Engineer: The target is ribosomal-protein-alanine acetyltransferase from Gammaproteobacteria.

Target sequence: MIIRPLAVTDAPLVHDFFVRNWHHLKPWVPQLAVSYKDAAQCASGVTRLVEAAQSGSSIRFLLLTDDQTQLVASCTLSQIVHGPFQACYMGYDIDAAYEGKGLMRALCQHAIAHAFGPLKLHRIMANYMPHNNRSARLLKRLGFKIEGVAQNYLEINGRWENHVLTALTHHQSPTSRFQ

Starting minibinder: MSPFDYWNFGFSSKEDIELLLRQLRHALEQDDDDDDDSRSSWFKRFHKMMLIRWLITNLIQAIKAQ

Backbone model:
Amino acid sequence: MIIRPLAVTDAPLVHDFFVRNWHHLKPWVPQLAVSYKDAAQCASGVTRLVEAAQSGSSIRFLLLTDDQTQLVASCTLSQIVHGPFQACYMGYDIDAAYEGKGLMRALCQHAIAHAFGPLKLHRIMANYMPHNNRSARLLKRLGFKIEGVAQNYLEINGRWENHVLTALTHHQSPTSRFQ
Amino acid sequence: MSPFDYWNFGFSSKEDIELLLRQLRHALEQDDDDDDDSRSSWFKRFHKMMLIRWLITNLIQAIKAQ
């Protein structure tokens, strides 16, 4: 398994992942994800994500098979804001065939280390619908703490859904104070 | 799985624009419990602000892709 940032040339892998996993993903995603069924719109979306990484507003990490022919999972840090906020959001997905193997946790740990290390952020936020037990379990294992519940936060498949609001904060090490 | 996982794939279609507008209108019209100044209420308002910012950013990008 290889972890690396998304590149423009990964668009066919991203499109294949979406097509293979749509029926597992549909209950959890806004209707917007339908546009990625079209290969050209998917390629355009991947280009936008790479541009966002170049500008520093987001970064997407991929988990790939060793031969890099199959996308297994992704984890995205988005809405990266520096200055007094020093925060971002984290989103993630995994191929249904690779669930329950600790792979999503490993990829998220890589992204968290990137957020707190190179990006020097203090806070990572992740939100999920209350009945999304896999997300609740993953985020708890990663150390995220519940901060509240937002009523009718997002419209998912025609219904306004509540979301559990969680965050993970970085504890500043004593050595960083001597720099 | 988080719903933000798929929103991070980007937005470009007219259908995407319509849904983003509907989401944004709802977020702007939703009343806050501003009388409650607890830590939980502060985090809810913060997340709402970040959602609105994210919706506006992606709406602008989707319109530019037209």

Every structure and outcome here is a model's prediction, with nothing measured experimentally.

Does E15D/S40A gain or lose affinity? In the binder, E15 has no steady contact, and S40 hydrogen-bonds to the backbone of target E147.

Analyst: Neither; predicted affinity is about unchanged, so the starting design remains the reference. D15 also finds no partner, and A40 only grazes E147. The serine's hydrogen bond looks dispensable.

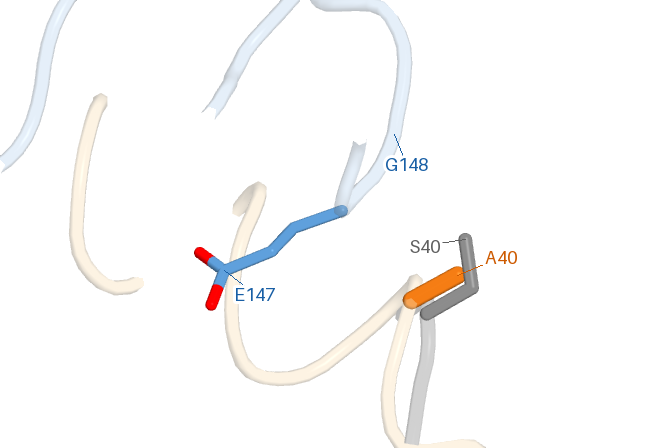
S40A near target E147 and G148, with the old side chain gray, the new one orange and target residues blue. The close-ups each come from a single predicted structure, whose polar contacts are dashed; only those that persist from model to model count as bonds in the text.

Engineer: Binder loop residue D5 sits near the like charge of target D93, and W54, in the second helix, rests on target Q79. Does D5P/W54Y strengthen binding?

Analyst: No, predicted binding stays about the same. P5 removes the like charge but makes no lasting contact, while Y54 still reaches Q79, suggesting a smaller ring suffices there.

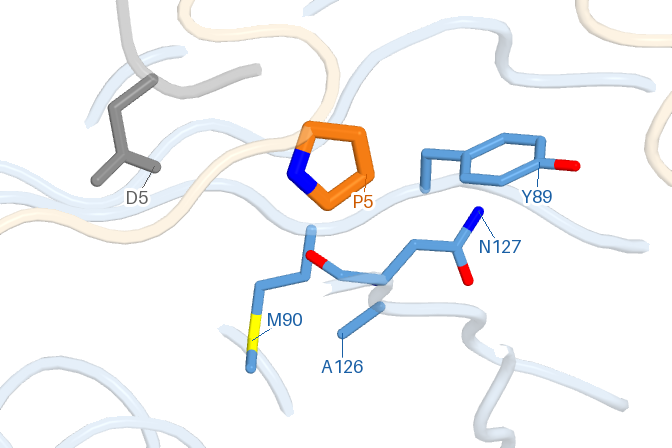
D5P near target Y89, M90, A126 and N127, with the old binder overlaid on the new pose.

Engineer: Would Y6L/L19A make a weaker binder? Its Y6 lies against target V29, and L19, in the first helix, against target Q31 and L32.

Analyst: Not weaker, just about equivalent in the prediction. L6 touches V29 and target A33, and A19 keeps L32. Smaller hydrophobic groups apparently serve in this pose.

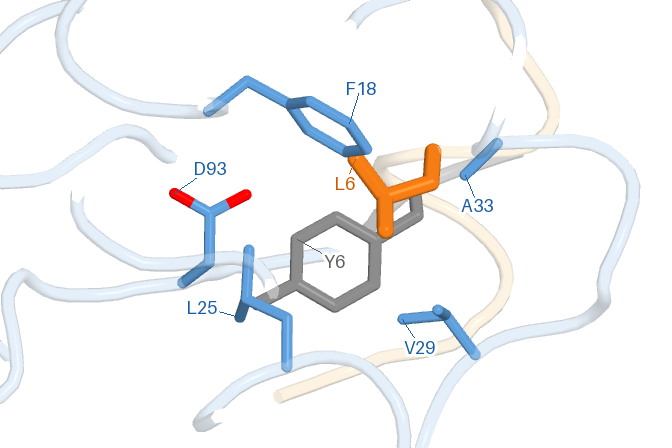
Y6L among target F18, L25, V29, A33 and D93.

Engineer: Binder R22 forms a salt bridge with target E155, and binder Q30 hydrogen-bonds to the backbone of target Q151. Would R22A/Q30S raise or lower binding?

Analyst: Lower it, the prediction says. A22 only brushes target W160, and S30 has no steady partner. Both polar links are gone, and either loss could be responsible.

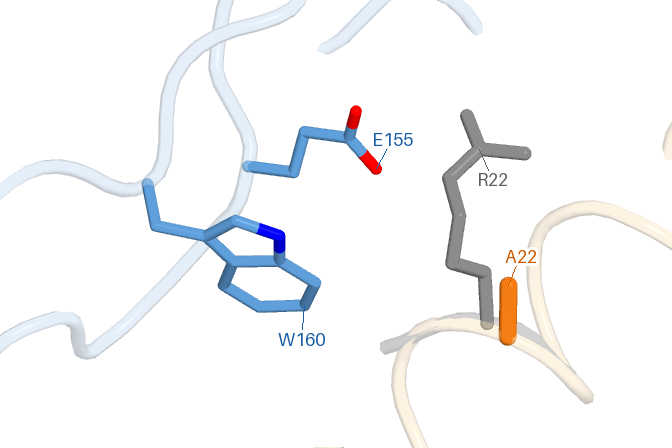
R22A beside target E155 and W160.

Engineer: Is M1L/Y6L likely to hurt the interaction? Binder M1 contacts target D93 and I94, with a backbone hydrogen bond to target S135, and binder Y6 meets target V29.

Analyst: No, it is predicted to stay about the same. L1 hardly reaches target N127, and L6 skims target Y36. The original contacts of this end of the binder seem to contribute little.

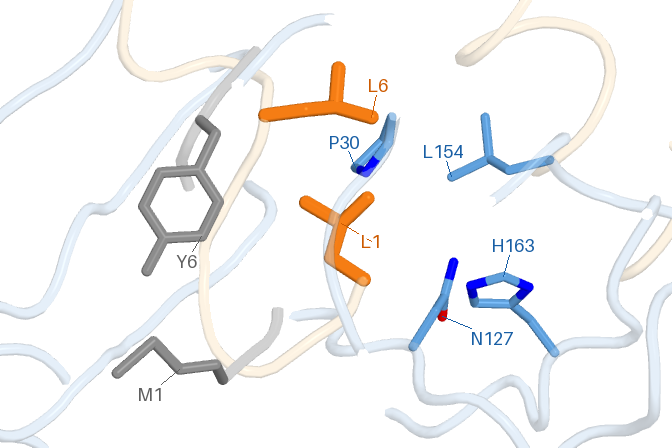
M1L/Y6L near target P30, N127, L154 and H163, with the old binder overlaid on the new pose.

Engineer: Evaluate R22L/Q61P. Binder R22 pairs with target E155, while Q61, in the second helix, has no regular contact.

Analyst: Predicted affinity decreases. L22 leans on target W160 but cannot form a salt bridge, and P61 finds no partner. Losing the charge pair again is suggestive, though proline may also disturb the helix.

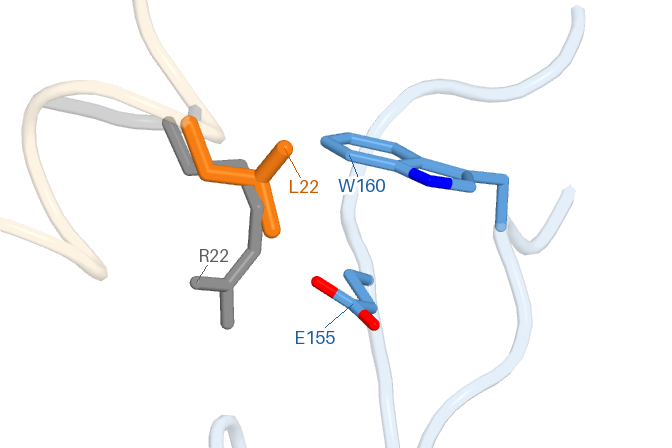
R22L beside target E155 and W160.

Engineer: Binder Q23 lies against target L154, E155 and W160, hydrogen-bonding to the E155 backbone. Binder M50 touches target Q79 and Y89. Does Q23M/M50F gain or lose affinity?

Analyst: It gains predicted affinity and becomes the reference. M23 keeps those neighbors without the hydrogen bond, and F50 extends its reach to target V81 and M125. Both plausibly suit these largely hydrophobic surfaces, but their contributions can't be separated.

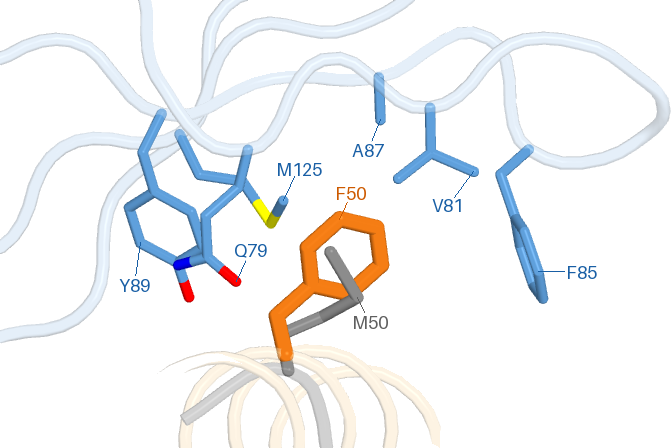
M50F among target Q79, V81, F85, A87, Y89 and M125.

Engineer: Does N8D/W54T strengthen binding? In the reference, binder N8 contacts target L49, and binder W54 contacts target Q79.

Analyst: Yes, binding is predicted to strengthen, and both mutations carry forward. D8 keeps L49 and adds a salt bridge to target R60 and a hydrogen bond to target T76. T54 touches Q79 and target Y89. The charge pair is an attractive explanation, though threonine may contribute too.

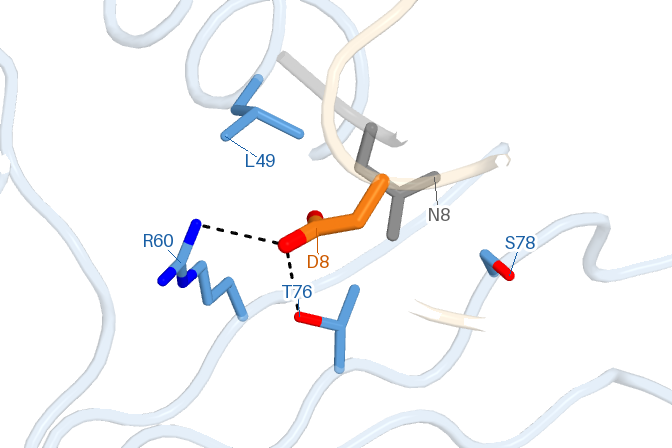
N8D among target L49, R60, T76 and S78.

Engineer: In the binder's second helix, F43 rests on target E147 and K44 on target G148. Would F43K/K44W make a weaker binder?

Analyst: Not weaker; it is predicted to be roughly equivalent, so the reference stays. K43 lies against E147 without a salt bridge, and W44 spreads over target V149, A150 and L165. The extra packing brings no evident net benefit.

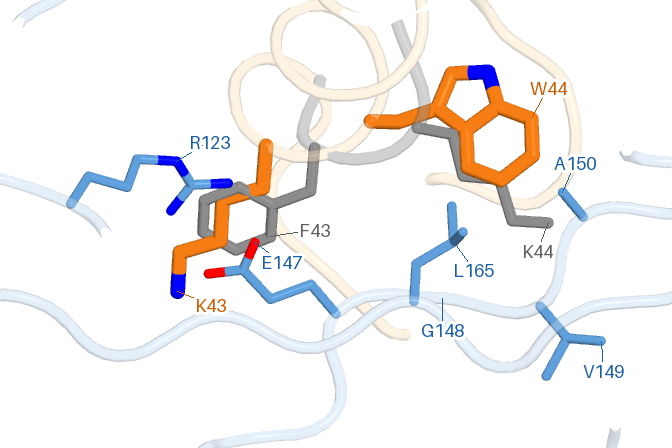
F43K/K44W near target R123, E147, G148, V149, A150 and L165.

Engineer: Would F9Q/L51S raise or lower binding? Binder F9 nestles against target L32, A33 and Y36, and binder L51 against target Y153.

Analyst: Lower it greatly, by the prediction. No reliable pose emerges, so new contacts can't be described. Both mutations make hydrophobic side chains polar, presumably removing at least one important anchor.

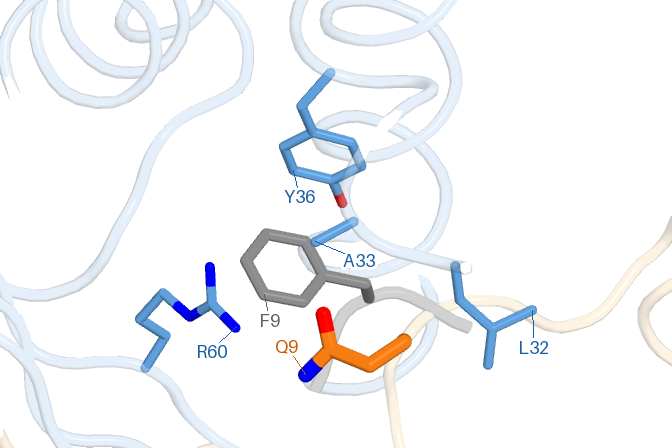
F9Q with target L32, A33, Y36 and R60.

Engineer: Binder D8 has its salt bridge to target R60, hydrogen bond to target T76 and contact with target L49. Binder K44 touches target G148. Is D8L/K44Y likely to hurt?

Analyst: Yes, it is predicted to hurt. L8 retains only L49, and Y44 meets target A150. Since an aromatic residue at 44 was tolerated earlier, losing the aspartate's polar interactions is the likelier cause.

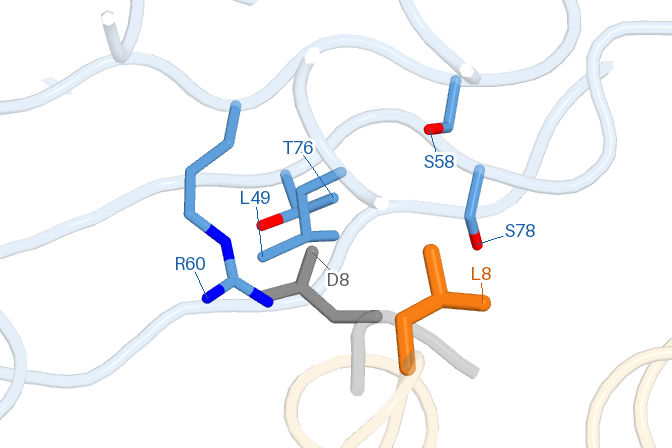
D8L among target L49, S58, R60, T76 and S78.

Engineer: Evaluate Y6N/H47F. Binder Y6 now lies on target P30 and L154 and hydrogen-bonds to the target E155 backbone. Binder H47 contacts target M125 and L165 and hydrogen-bonds to target E147.

Analyst: Predicted affinity decreases sharply. N6 bonds to target T76 and D93 instead. F47 packs broadly, adding target N127 and T166 and a backbone hydrogen bond to target Y89, but its ring cannot hydrogen-bond to E147. That loss, a polar residue at 6, or the accompanying loss of binder D8's salt bridge could each matter.

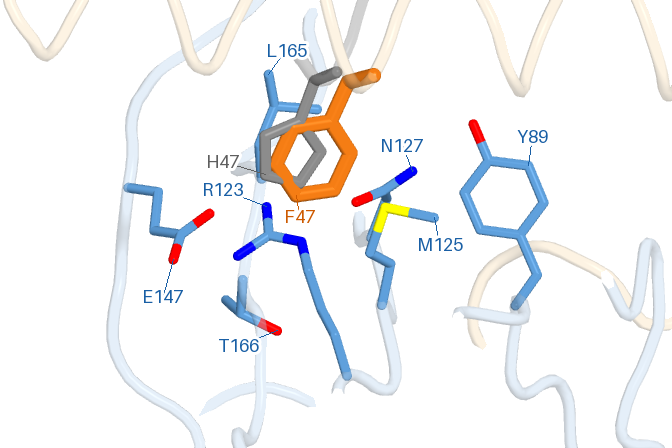
H47F among target Y89, R123, M125, N127, E147, L165 and T166.

Engineer: Does H26Y/S40G gain or lose affinity? Binder H26 sits against target N152 and W160, hydrogen-bonding to the N152 backbone, while binder S40 now just grazes target E147.

Analyst: It loses predicted affinity. Y26 keeps both neighbors and bonds to N152 itself rather than its backbone; G40 still grazes E147. These contacts explain little. Tyrosine may fit less well, or glycine may loosen the second helix, which alanine would not.

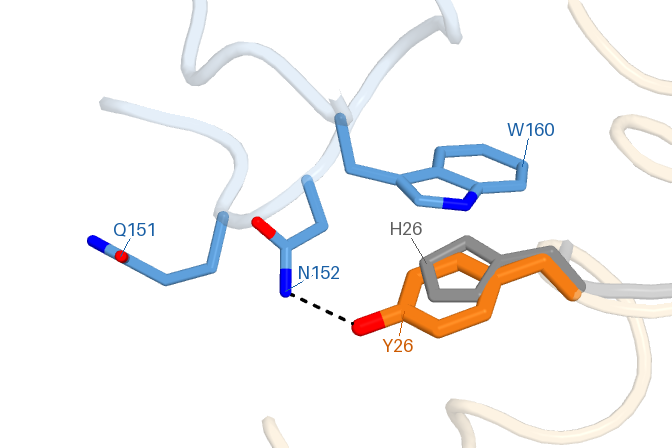
H26Y beside target Q151, N152 and W160.

Engineer: Binder L19 now touches target E155, and binder F46 lies across target F85, R123 and M125. Does L19F/F46Q strengthen binding?

Analyst: No, predicted binding gets much weaker. F19 moves to target L32, and Q46 scarcely reaches F85 and R123. Losing aromatic packing at 46 is a plausible cause, although position 19, which tolerated alanine, may not accept extra bulk.

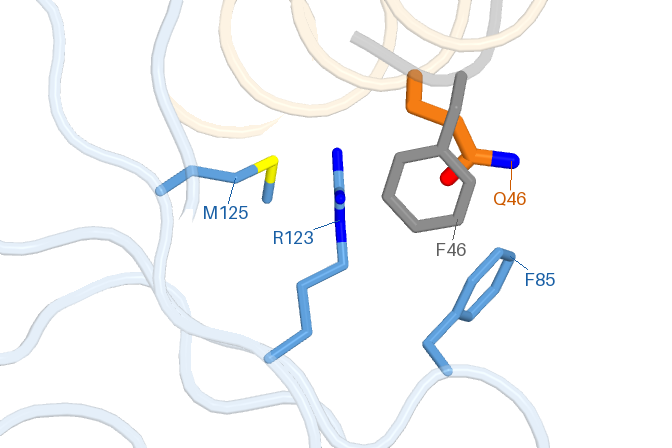
F46Q beside target F85, R123 and M125.

Engineer: Would S2T/N58Q make a weaker binder? Its S2 rests on target Y92, and its N58 is in glancing contact with target Q79.

Analyst: Not weaker; predicted to be stronger, in fact, and this candidate becomes the reference. T2 keeps Y92 and adds a hydrogen bond to its backbone, while Q58 remains peripheral. Threonine may secure the binder's tip against that target strand, though glutamine's greater helix preference could also help.

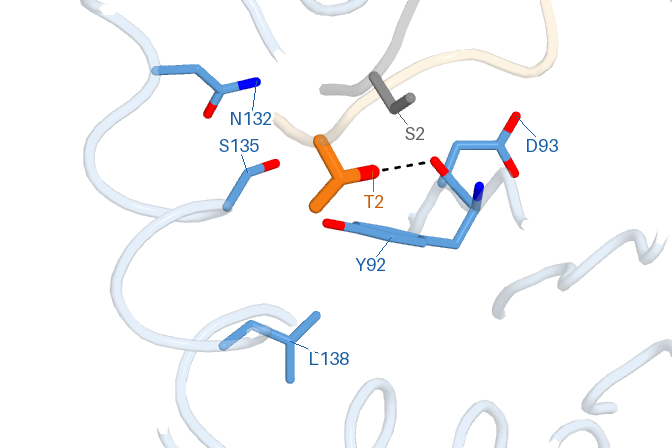
S2T near target Y92, D93, N132, S135 and L138, with the old binder overlaid on the new pose.

Engineer: Binder M1 now touches target H24, with a backbone hydrogen bond to target N132, and binder F11 lies on target L32. Would M1F/F11K raise or lower binding?

Analyst: Lower it, as modelled, and the pose shifts. F1 contacts target L25, W28 and D93, with backbone bonds to N132 and target S135. K11 leaves L32 and only brushes target Q41. Losing that hydrophobic contact, or accommodating the new ring, may unsettle the binder's loop.

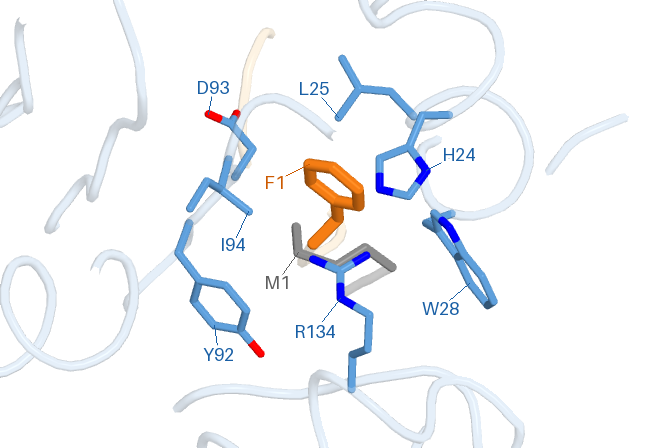
M1F near target H24, L25, W28, Y92, D93, I94 and R134, with the old binder overlaid on the new pose.

Engineer: Is G10N/R22N likely to hurt? Binder G10 lightly touches target R48, and binder R22 has its salt bridge to target E155.

Analyst: Yes, it is predicted to hurt badly. N10 packs against R48 and hydrogen-bonds to it, but N22 hardly reaches E155 or target W160. The broken salt bridge fits the earlier losses, and replacing glycine may also strain the loop.

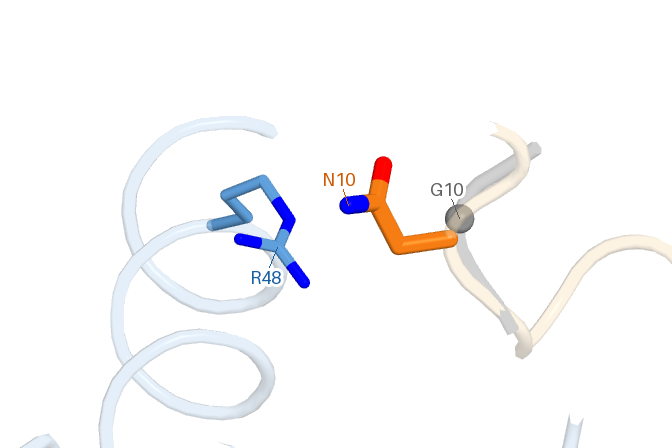
G10N beside target R48.

Engineer: Evaluate P3F/Y6F. Binder P3 contacts target Y92, Y128 and S135, with a backbone-to-backbone hydrogen bond to Y92. Binder Y6 contacts target P30, L154 and I156 and hydrogen-bonds to the target E155 backbone.

Analyst: There is no discernible effect on predicted affinity, so the reference stands. F3 keeps the backbone bond and packs against target G91. F6 keeps the ring's neighbors without the hydrogen bond, suggesting that packing matters more here than the hydroxyl.

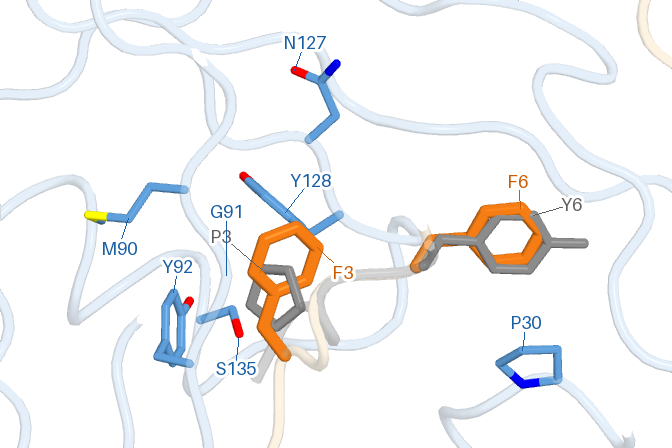
P3F/Y6F among target P30, M90, G91, Y92, N127, Y128 and S135.

Engineer: Which design comes out best overall?

Analyst: The one carrying S2T/N8D/Q23M/M50F/W54T/N58Q. It is predicted to bind far better than the start, with a confidently modelled interface.

Its sequence is: MTPFDYWDFGFSSKEDIELLLRMLRHALEQDDDDDDDSRSSWFKRFHKMFLIRTLITQLIQAIKAQ

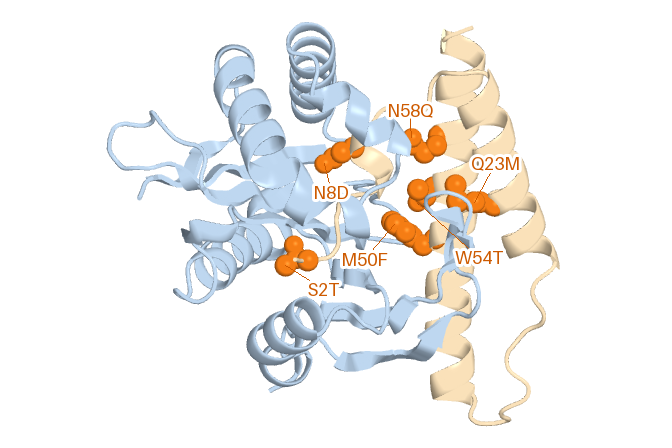
The final complex, with the target pale blue, the binder pale orange and side chains that differ from the start as orange spheres.

Engineer: What does this target want from a binder?

Analyst: Mutations came in pairs, so single-position preferences are inferences. The predictions favor hydrophobic anchors supported by well-placed charges.

In the binder's opening loop, they favor threonine at 2 against target Y92, a hydrophobic residue at 6 by target P30 and L154, and aspartate at 8 facing target R60. They also favor keeping glycine at 10 and phenylalanines at 9 and 11 around target L32.

In the first helix, they favor arginine at 22 for target E155, since every candidate replacing it fares worse, with methionine at 23 and histidine at 26 against target W160. In the second, they favor phenylalanines at 46 and 50 over target F85 and M125, histidine at 47 bonded to target E147, and leucine at 51 on target Y153. Binder positions 43, 44 and 54 appear more permissive.

The predictions argue against breaking either salt bridge, making the hydrophobic anchors polar, or putting proline or glycine into the second helix. Bulkier side chains that merely add contacts bring no reliable gain in predicted binding.